# A nanobody against Dietzia integration host factor

## The starting design

The starting design is a nanobody that sits against integration host factor from Dietzia, mainly through CDR2, with further contacts from CDR1, CDR3 and the framework.

Target sequence: MSLPTLTPEQRAQALEKAAQARQLRAKLKEDIAAGKVTLPALMDDEFGPYADTPEIVNKTKVVQLLQAVKGIGTVKAETLMAQCNIAENRRLGGLGRDQRRRLTQALAEVTG

Starting nanobody: EVQLVESGGGLVQAGGSLRLSCVASGIPVKTAILAWYRQPPGNERDWVATIWAKMTGYADSVKGRFTVSRDNAKNTLYLQMNSLEPEDTATYYCWDHKSKIWGQGTLVTVSS

Folding the sequences together gives this model.
Amino acid sequence: MSLPTLTPEQRAQALEKAAQARQLRAKLKEDIAAGKVTLPALMDDEFGPYADTPEIVNKTKVVQLLQAVKGIGTVKAETLMAQCNIAENRRLGGLGRDQRRRLTQALAEVTG
Amino acid sequence: EVQLVESGGGLVQAGGSLRLSCVASGIPVKTAILAWYRQPPGNERDWVATIWAKMTGYADSVKGRFTVSRDNAKNTLYLQMNSLEPEDTATYYCWDHKSKIWGQGTLVTVSS
């Protein structure tokens, strides 16, 4: 074994980091539900309060971000993704420019 | 070139109402992601409300008292503020997400 195993303190730090990531992702979804953070802004790589933790935003599944929007449940989120040719498990950071544009346009039409 | 010009601020008694306007040029408010922020004296800018398409979002501190709206024909964003409290005293700014342009601000002072 050429590398030492994690110490108890290192394991505790990794667990704390994971808990912080979960808290940030939950807060992101709350901010989307409130309207403080918008999906069009996120698709423009404008993460607002989350600018210092871009991996939290980019690693979130698109379906979860859509479902955080008030009035968009599971069926609407999946329908929007299919209309924009976005795979079911796609993460935000993996969206192409055309997918981002189409999804932004589709979201503007759903609201109302 | 995007320009945002706020107006409608002033001195008002607690419990009163005030309507702020933000006249936009260079962008269509119909489709823009627009927000109101406020900066209390000696503090940082705080998010107040966002409007995008037909969706609106509000900070918890203003829900039920403030209403964001727009008039597409006048290319103007509004903030109707009811039941004003001294804690609402701030300079209010409108903001366009895409251009990242702020307005110049309009001061609202709520006296007890």

All structures and outcomes here are computed predictions, not measurements. Numbering is sequential along each chain and follows no antibody scheme.

The binder's Trp47, Thr50 and Tyr58 meet the target where a helix ends in a loop, at Ala34 to Lys36. Binder residues 52 to 55 cover a largely nonpolar surface running from the target's Pro40 and Val69 to its C-terminal end. CDR1 touches Pro40, and CDR3 reaches the target's Ala41 and Glu46.

## Trial 1: Thr50 to Asp, Lys54 to Thr, Tyr58 to Phe

In CDR2, Thr50 hydrogen-bonds to the backbone of target Gly35, Lys54 rests on target Thr111 and Gly112, and Tyr58 makes a backbone-to-backbone hydrogen bond with target Ala34. My read on substituting all three is a large predicted loss in affinity. No reliable pose emerges. Aspartate may be a poor partner for the Gly35 backbone, but the substitutions cannot be separated.

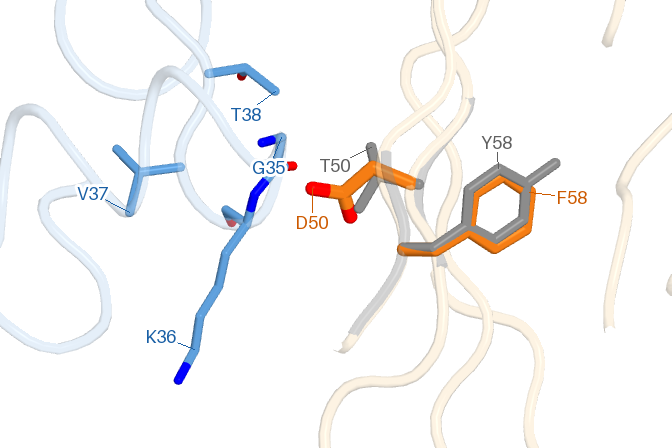
Thr50 to Asp and Tyr58 to Phe, laid onto the earlier pose near target Gly35 to Thr38, with old side chains gray, new ones orange and target residues blue. Only one of the repeated predictions is pictured each time, with dashes for its possible hydrogen bonds; the discussion ignores those that don't recur across predictions.

## Trial 2: Trp52 to Ile

Trp52 in CDR2 lies against the target's helical Pro40, Leu107 and Ala108. With isoleucine, predicted affinity declines steeply from the running best, and the binder's placement becomes uncertain. Isoleucine is hydrophobic too, but probably too small to span two helices as the indole does.

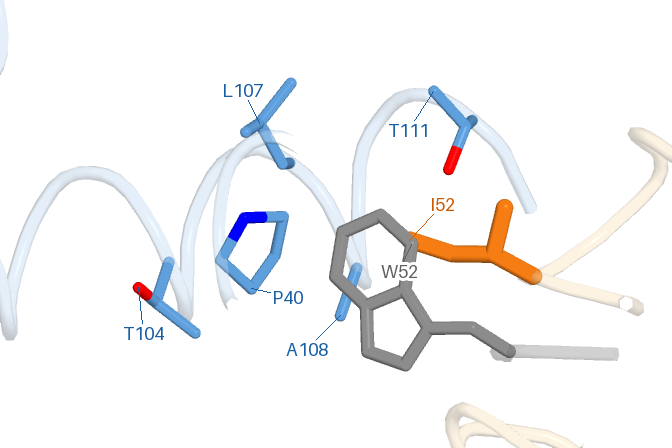
Trp52 to Ile beside target Pro40, Leu107 and Ala108.

## Trial 3: Ala53 to Gly

Ala53 in CDR2 touches target Ala108. The expected effect of glycine on affinity is detrimental, and no dependable pose is found. Removing the methyl group likely costs a small nonpolar contact and loosens the loop.

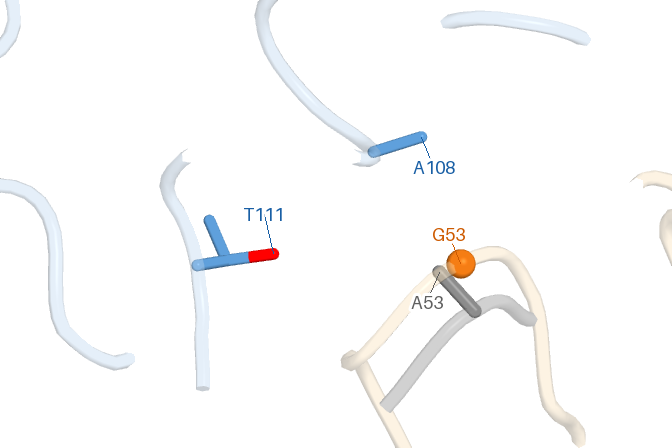
Ala53 to Gly near target Ala108 and Thr111.

## Trial 4: Thr50 to Tyr

This trial changes only Thr50, the hydrogen-bond partner of target Gly35. In the prediction, tyrosine seems to hurt binding badly, leaving the complex poorly defined. Its hydroxyl sits at the end of a bulky ring, probably too far out to replace threonine's.

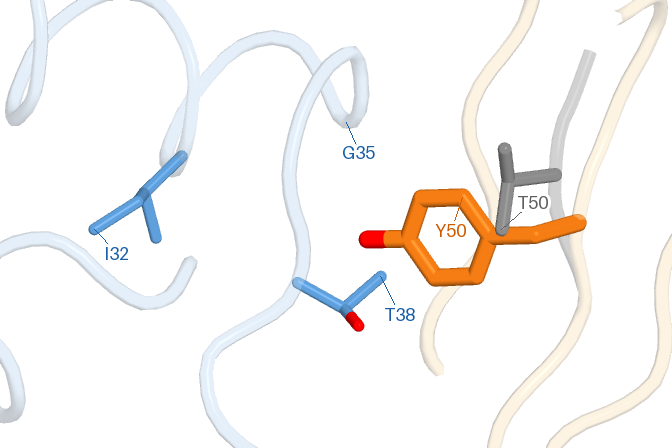
Thr50 to Tyr near target Ile32, Gly35 and Thr38.

## Trial 5: Gly57 to Tyr

Gly57 in CDR2 only grazes target Ala34 and Gly35. When introduced here, tyrosine is predicted to impair binding, and the variant has no clear pose. There may be little room for a ring, or the loop may need glycine's flexibility.

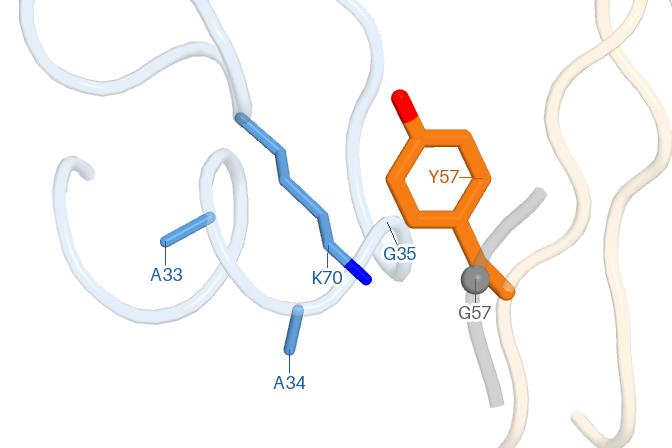
Gly57 to Tyr near target Ala33, Ala34, Gly35 and Lys70.

## Trial 6: His97 to Asp

His97 in CDR3 rests against target Ala41 and Glu46. If it becomes aspartate, the binder is expected to bind worse. The pose is unresolved, but repulsion from the target's acidic Asp44 and Glu46 is a plausible cause.

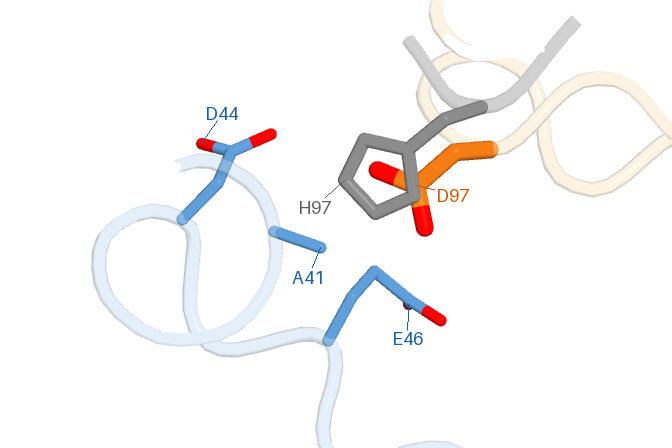
His97 to Asp near target Ala41, Asp44 and Glu46.

## Trial 7: Lys100 to Tyr

Lys100 in CDR3 forms a salt bridge with target Glu46. My read on tyrosine is probably no real difference in predicted affinity. Tyr100 hydrogen-bonds to Glu46 and lies against it, apparently making up for the lost charge pair. Lys100 stays.

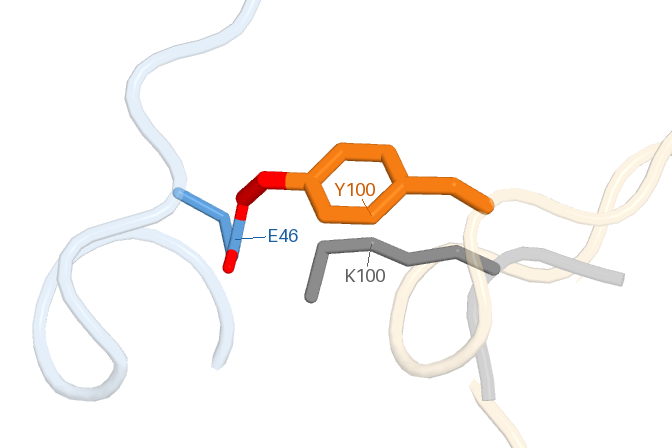
Lys100 to Tyr beside target Glu46.

## Trial 8: Thr50 to Leu

Leucine replaces Thr50 and its bond to the target's Gly35 backbone. Computed affinity falls far below the running best, with no trustworthy pose. Leucine is larger and cannot hydrogen-bond through its side chain. Together with the aspartate and tyrosine variants, this suggests a site suited to a small, neutral hydrogen-bonding residue.

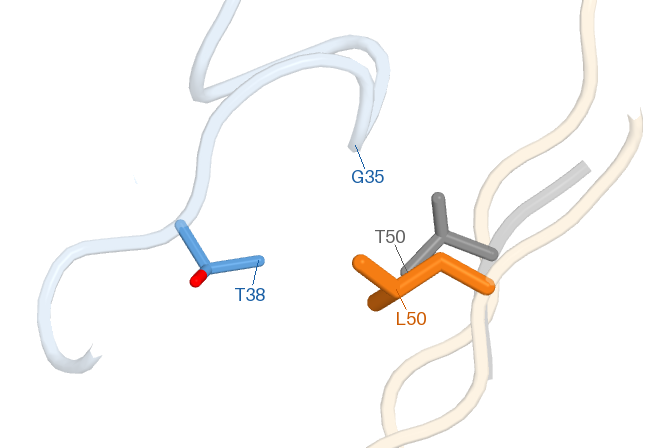
Thr50 to Leu near target Gly35 and Thr38.

## Trial 9: Ala53 to Tyr, His97 to Phe, Lys100 to Trp

Ala53 contacts target Ala108, His97 contacts Ala41 and Glu46, and Lys100 pairs with Glu46. The modelled effect of these three aromatic substitutions on affinity is detrimental. The binder finds no settled placement. Crowding at position 53 or weaker polar pairing with Glu46 could each contribute.

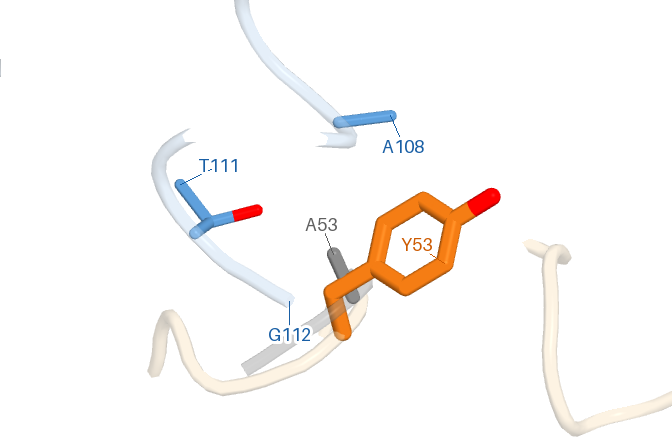
Ala53 to Tyr near target Ala108, Thr111 and Gly112.

## Trial 10: Ile33 to Asp

Ile33 in CDR1 leans on target Pro40. Aspartate seems to help predicted binding, and this variant becomes the running best. Asp33 keeps the Pro40 contact, and also touches and hydrogen-bonds to target Thr38, while the binder's His97 loses contact with Glu46. Thr38 lies just before a helix, where a short hydrogen-bond acceptor plausibly fits better than a purely nonpolar group.

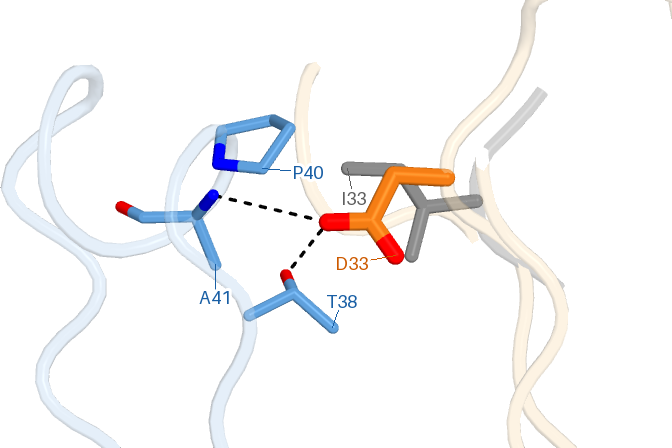
Ile33 to Asp beside target Thr38, Pro40 and Ala41.

## Trial 11: Asp33 to Ser, Trp52 to Ser, His97 to Lys

In the running best, Asp33 bonds to target Thr38 and touches Pro40, Trp52 covers Thr38, Pro40 and Leu107, and His97 touches Ala41. Together, the substitutions are predicted to impair binding severely, and no convincing pose remains. Losing the tryptophan could be enough, given trial 2, so this says little about the other two.

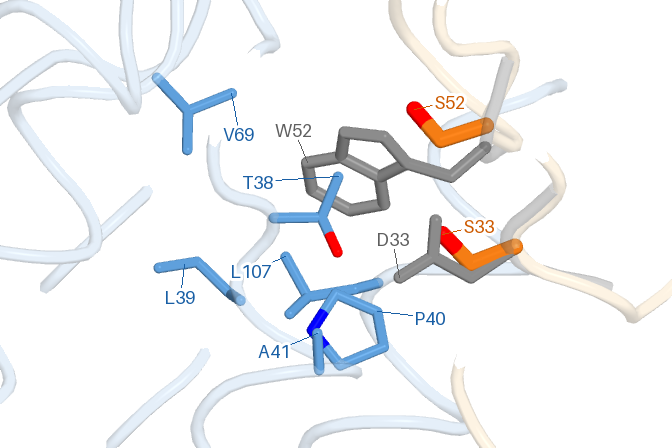
Asp33 to Ser and Trp52 to Ser, laid onto the earlier pose near target Thr38, Pro40 and Leu107.

## Trial 12: Pro28 to Thr, Tyr58 to Ser, Lys100 to Arg

Pro28 in CDR1 has no lasting target contact. In the running best, Tyr58 only brushes target Ala34, and Lys100 only brushes Glu46. With these substitutions, the binder is expected to bind better, and all three are carried forward.

Thr28 also lacks a steady contact, and Ser58 remains marginal at Ala34. Arg100 hydrogen-bonds to the backbone of target Asp44 and lies against Glu46, while framework Trp47 gains contact with Ala34. Arginine's reach and multiple hydrogen-bond donors suit this acidic patch, but no trial isolates its contribution.

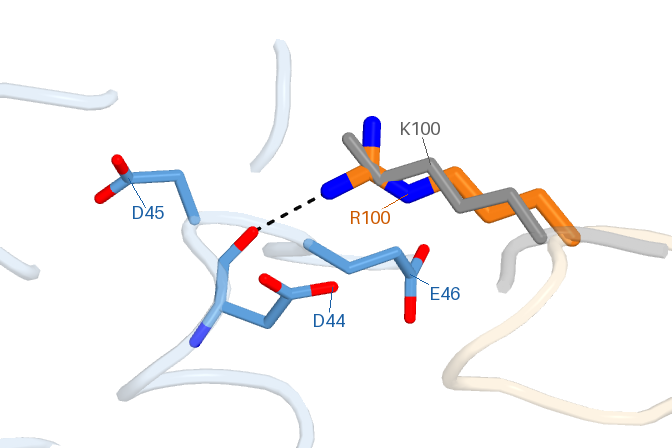
Lys100 to Arg beside target Asp44, Asp45 and Glu46.

## Trial 13: Asp33 to Ile, Ala53 to Gly, Arg100 to Lys

Asp33 bonds to target Thr38, Ala53 touches Ala108, and Arg100 engages Asp44 and Glu46. My read on this set is a large predicted loss in affinity. The pose is indeterminate. Two substitutions restore starting residues, probably giving up hydrogen bonds, and the third was already unfavorable alone.

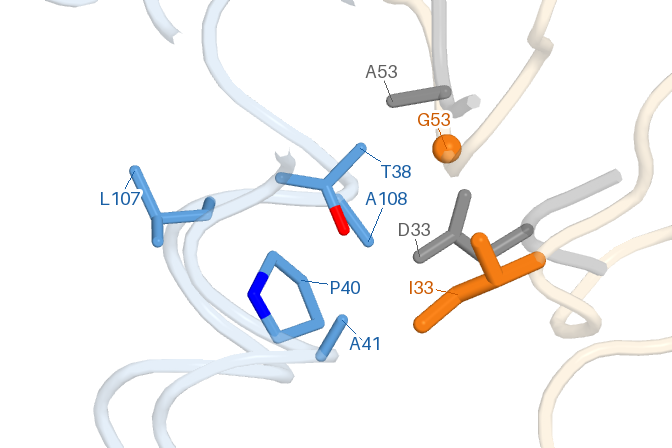
Asp33 to Ile and Ala53 to Gly near target Thr38, Pro40 and Ala108.

## Trial 14: Met55 to Glu

Met55 in CDR2 rests on Val69 in a target loop. With glutamate, modelled affinity drops far below the running best. Glu55 loses the Val69 contact and only skims target Lys70. A carboxylate is probably costly on this nonpolar spot, and the nearby lysine provides no salt bridge to compensate.

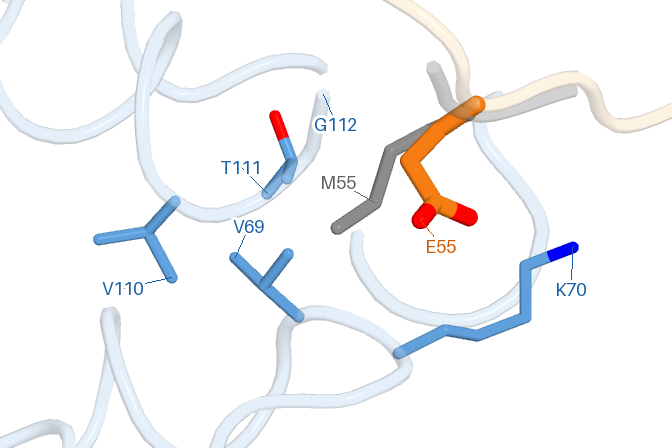
Met55 to Glu near target Val69, Lys70 and Val110.

## Trial 15: Met55 to Phe

Phenylalanine now replaces Met55 at its contact with target Val69. The predicted effect on affinity is beneficial, making this the running best. Phe55 reaches both Val69 and Ile72, while the binder's Trp52 gains target Leu39 and Lys54 gains target Val110. The ring likely fills the hydrophobic site more fully and helps seat the rest of CDR2.

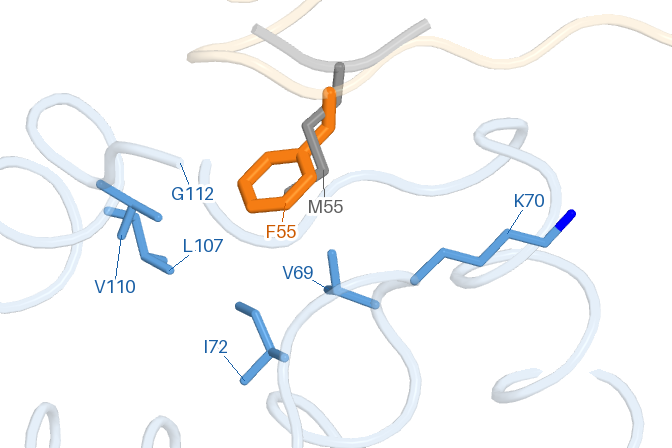
Met55 to Phe beside target Val69, Ile72, Leu107 and Val110.

## Trial 16: Asp33 to Arg, Phe55 to Trp, Lys98 to Glu

Asp33 engages target Thr38 and Pro40, Phe55 covers Val69 and Ile72, and Lys98 in CDR3 lies at the fringe of Asp44. The combination seems to hurt predicted binding greatly, and yields no reliable pose. Arginine reverses the charge at 33, tryptophan may overfill its site, and glutamate may repel Asp44. Any of these could be responsible.

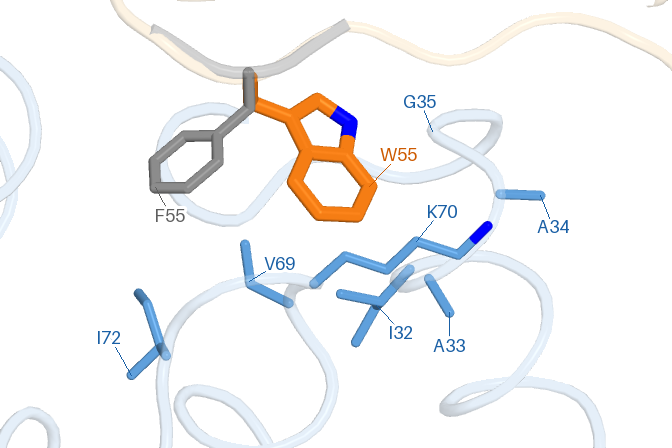
Phe55 to Trp, laid onto the earlier pose near target Ala34, Val69 and Ile72.

## Trial 17: Lys98 to Phe

Lys98 has only glancing contact with target Asp44. When introduced here, phenylalanine has essentially no predicted effect on binding. Phe98 settles against target Pro40 and the binder's His97 gains a hydrogen bond to Glu46, but Arg100 loses the salt bridge it makes with Glu46 in the running best. These changes may cancel, and Lys98 stays.

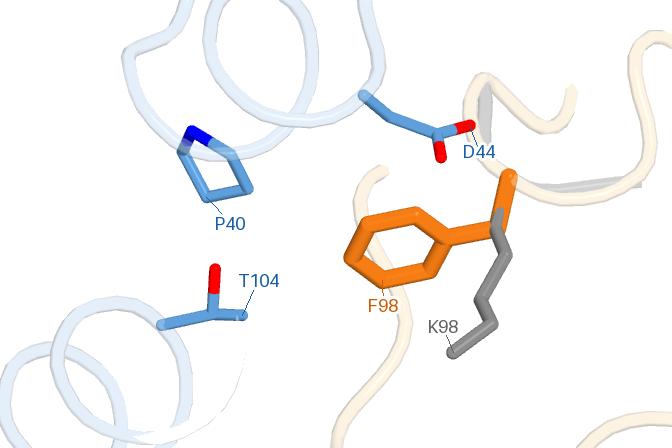
Lys98 to Phe near target Pro40, Asp44 and Thr104.

## Trial 18: Asp33 to Glu, Gly57 to Thr, Arg100 to Lys

Asp33 holds target Thr38 and Pro40, Gly57 grazes Ala34, and Arg100 bonds to Asp44 and Glu46. If these substitutions are made, the binder is expected to bind far worse. No pose is well supported. Both charges are preserved, so altered side-chain geometry or the loss of glycine may be responsible, though their shares are unknown.

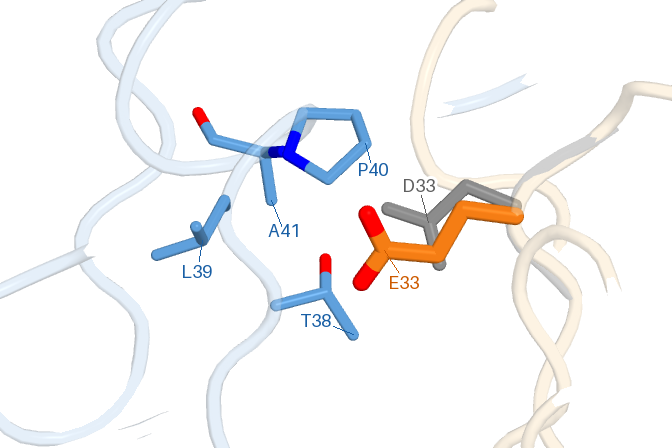
Asp33 to Glu, laid onto the earlier pose near target Thr38 to Ala41.

## The final design

The best design overall comes from trial 15 and carries Pro28 to Thr, Ile33 to Asp, Met55 to Phe, Tyr58 to Ser and Lys100 to Arg. It is predicted to bind far better than the start, with a confidently modelled interface.

Final nanobody: EVQLVESGGGLVQAGGSLRLSCVASGITVKTADLAWYRQPPGNERDWVATIWAKFTGSADSVKGRFTVSRDNAKNTLYLQMNSLEPEDTATYYCWDHKSRIWGQGTLVTVSS

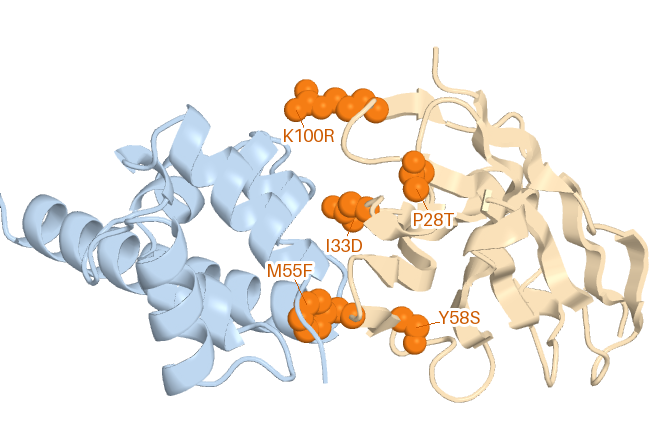
The final complex, with the target pale blue, the binder pale orange and side chains that differ from the start as orange spheres.

## What this target wants

The predictions favor an aromatic core in CDR2. Binder Trp52 spans target Thr38, Leu39, Pro40, Val69 and Leu107, and Phe55 covers Val69 and Ile72. Beside them, alanine is preferred to glycine at 53, against target Ala108.

Around that core, they favor short polar side chains: binder Asp33 for target Thr38, and Thr50 for the Gly35 backbone. The same stretch of target is held by Trp47 and by a backbone hydrogen bond from Ser58 to Ala34 in the final model. At the acidic Asp44 and Glu46, a long hydrogen-bond donor at binder position 100 appears suitable. Tyrosine matches lysine there, and arginine is retained as part of a combined gain.

The predictions argue against a smaller residue at 52, bulk at 50 or 57, and acidic residues at 55 or 97. Two like-charge pairs remain, binder Lys54 near target Lys76 and binder Lys63 near target Lys70, and no trial isolates whether relieving either would help.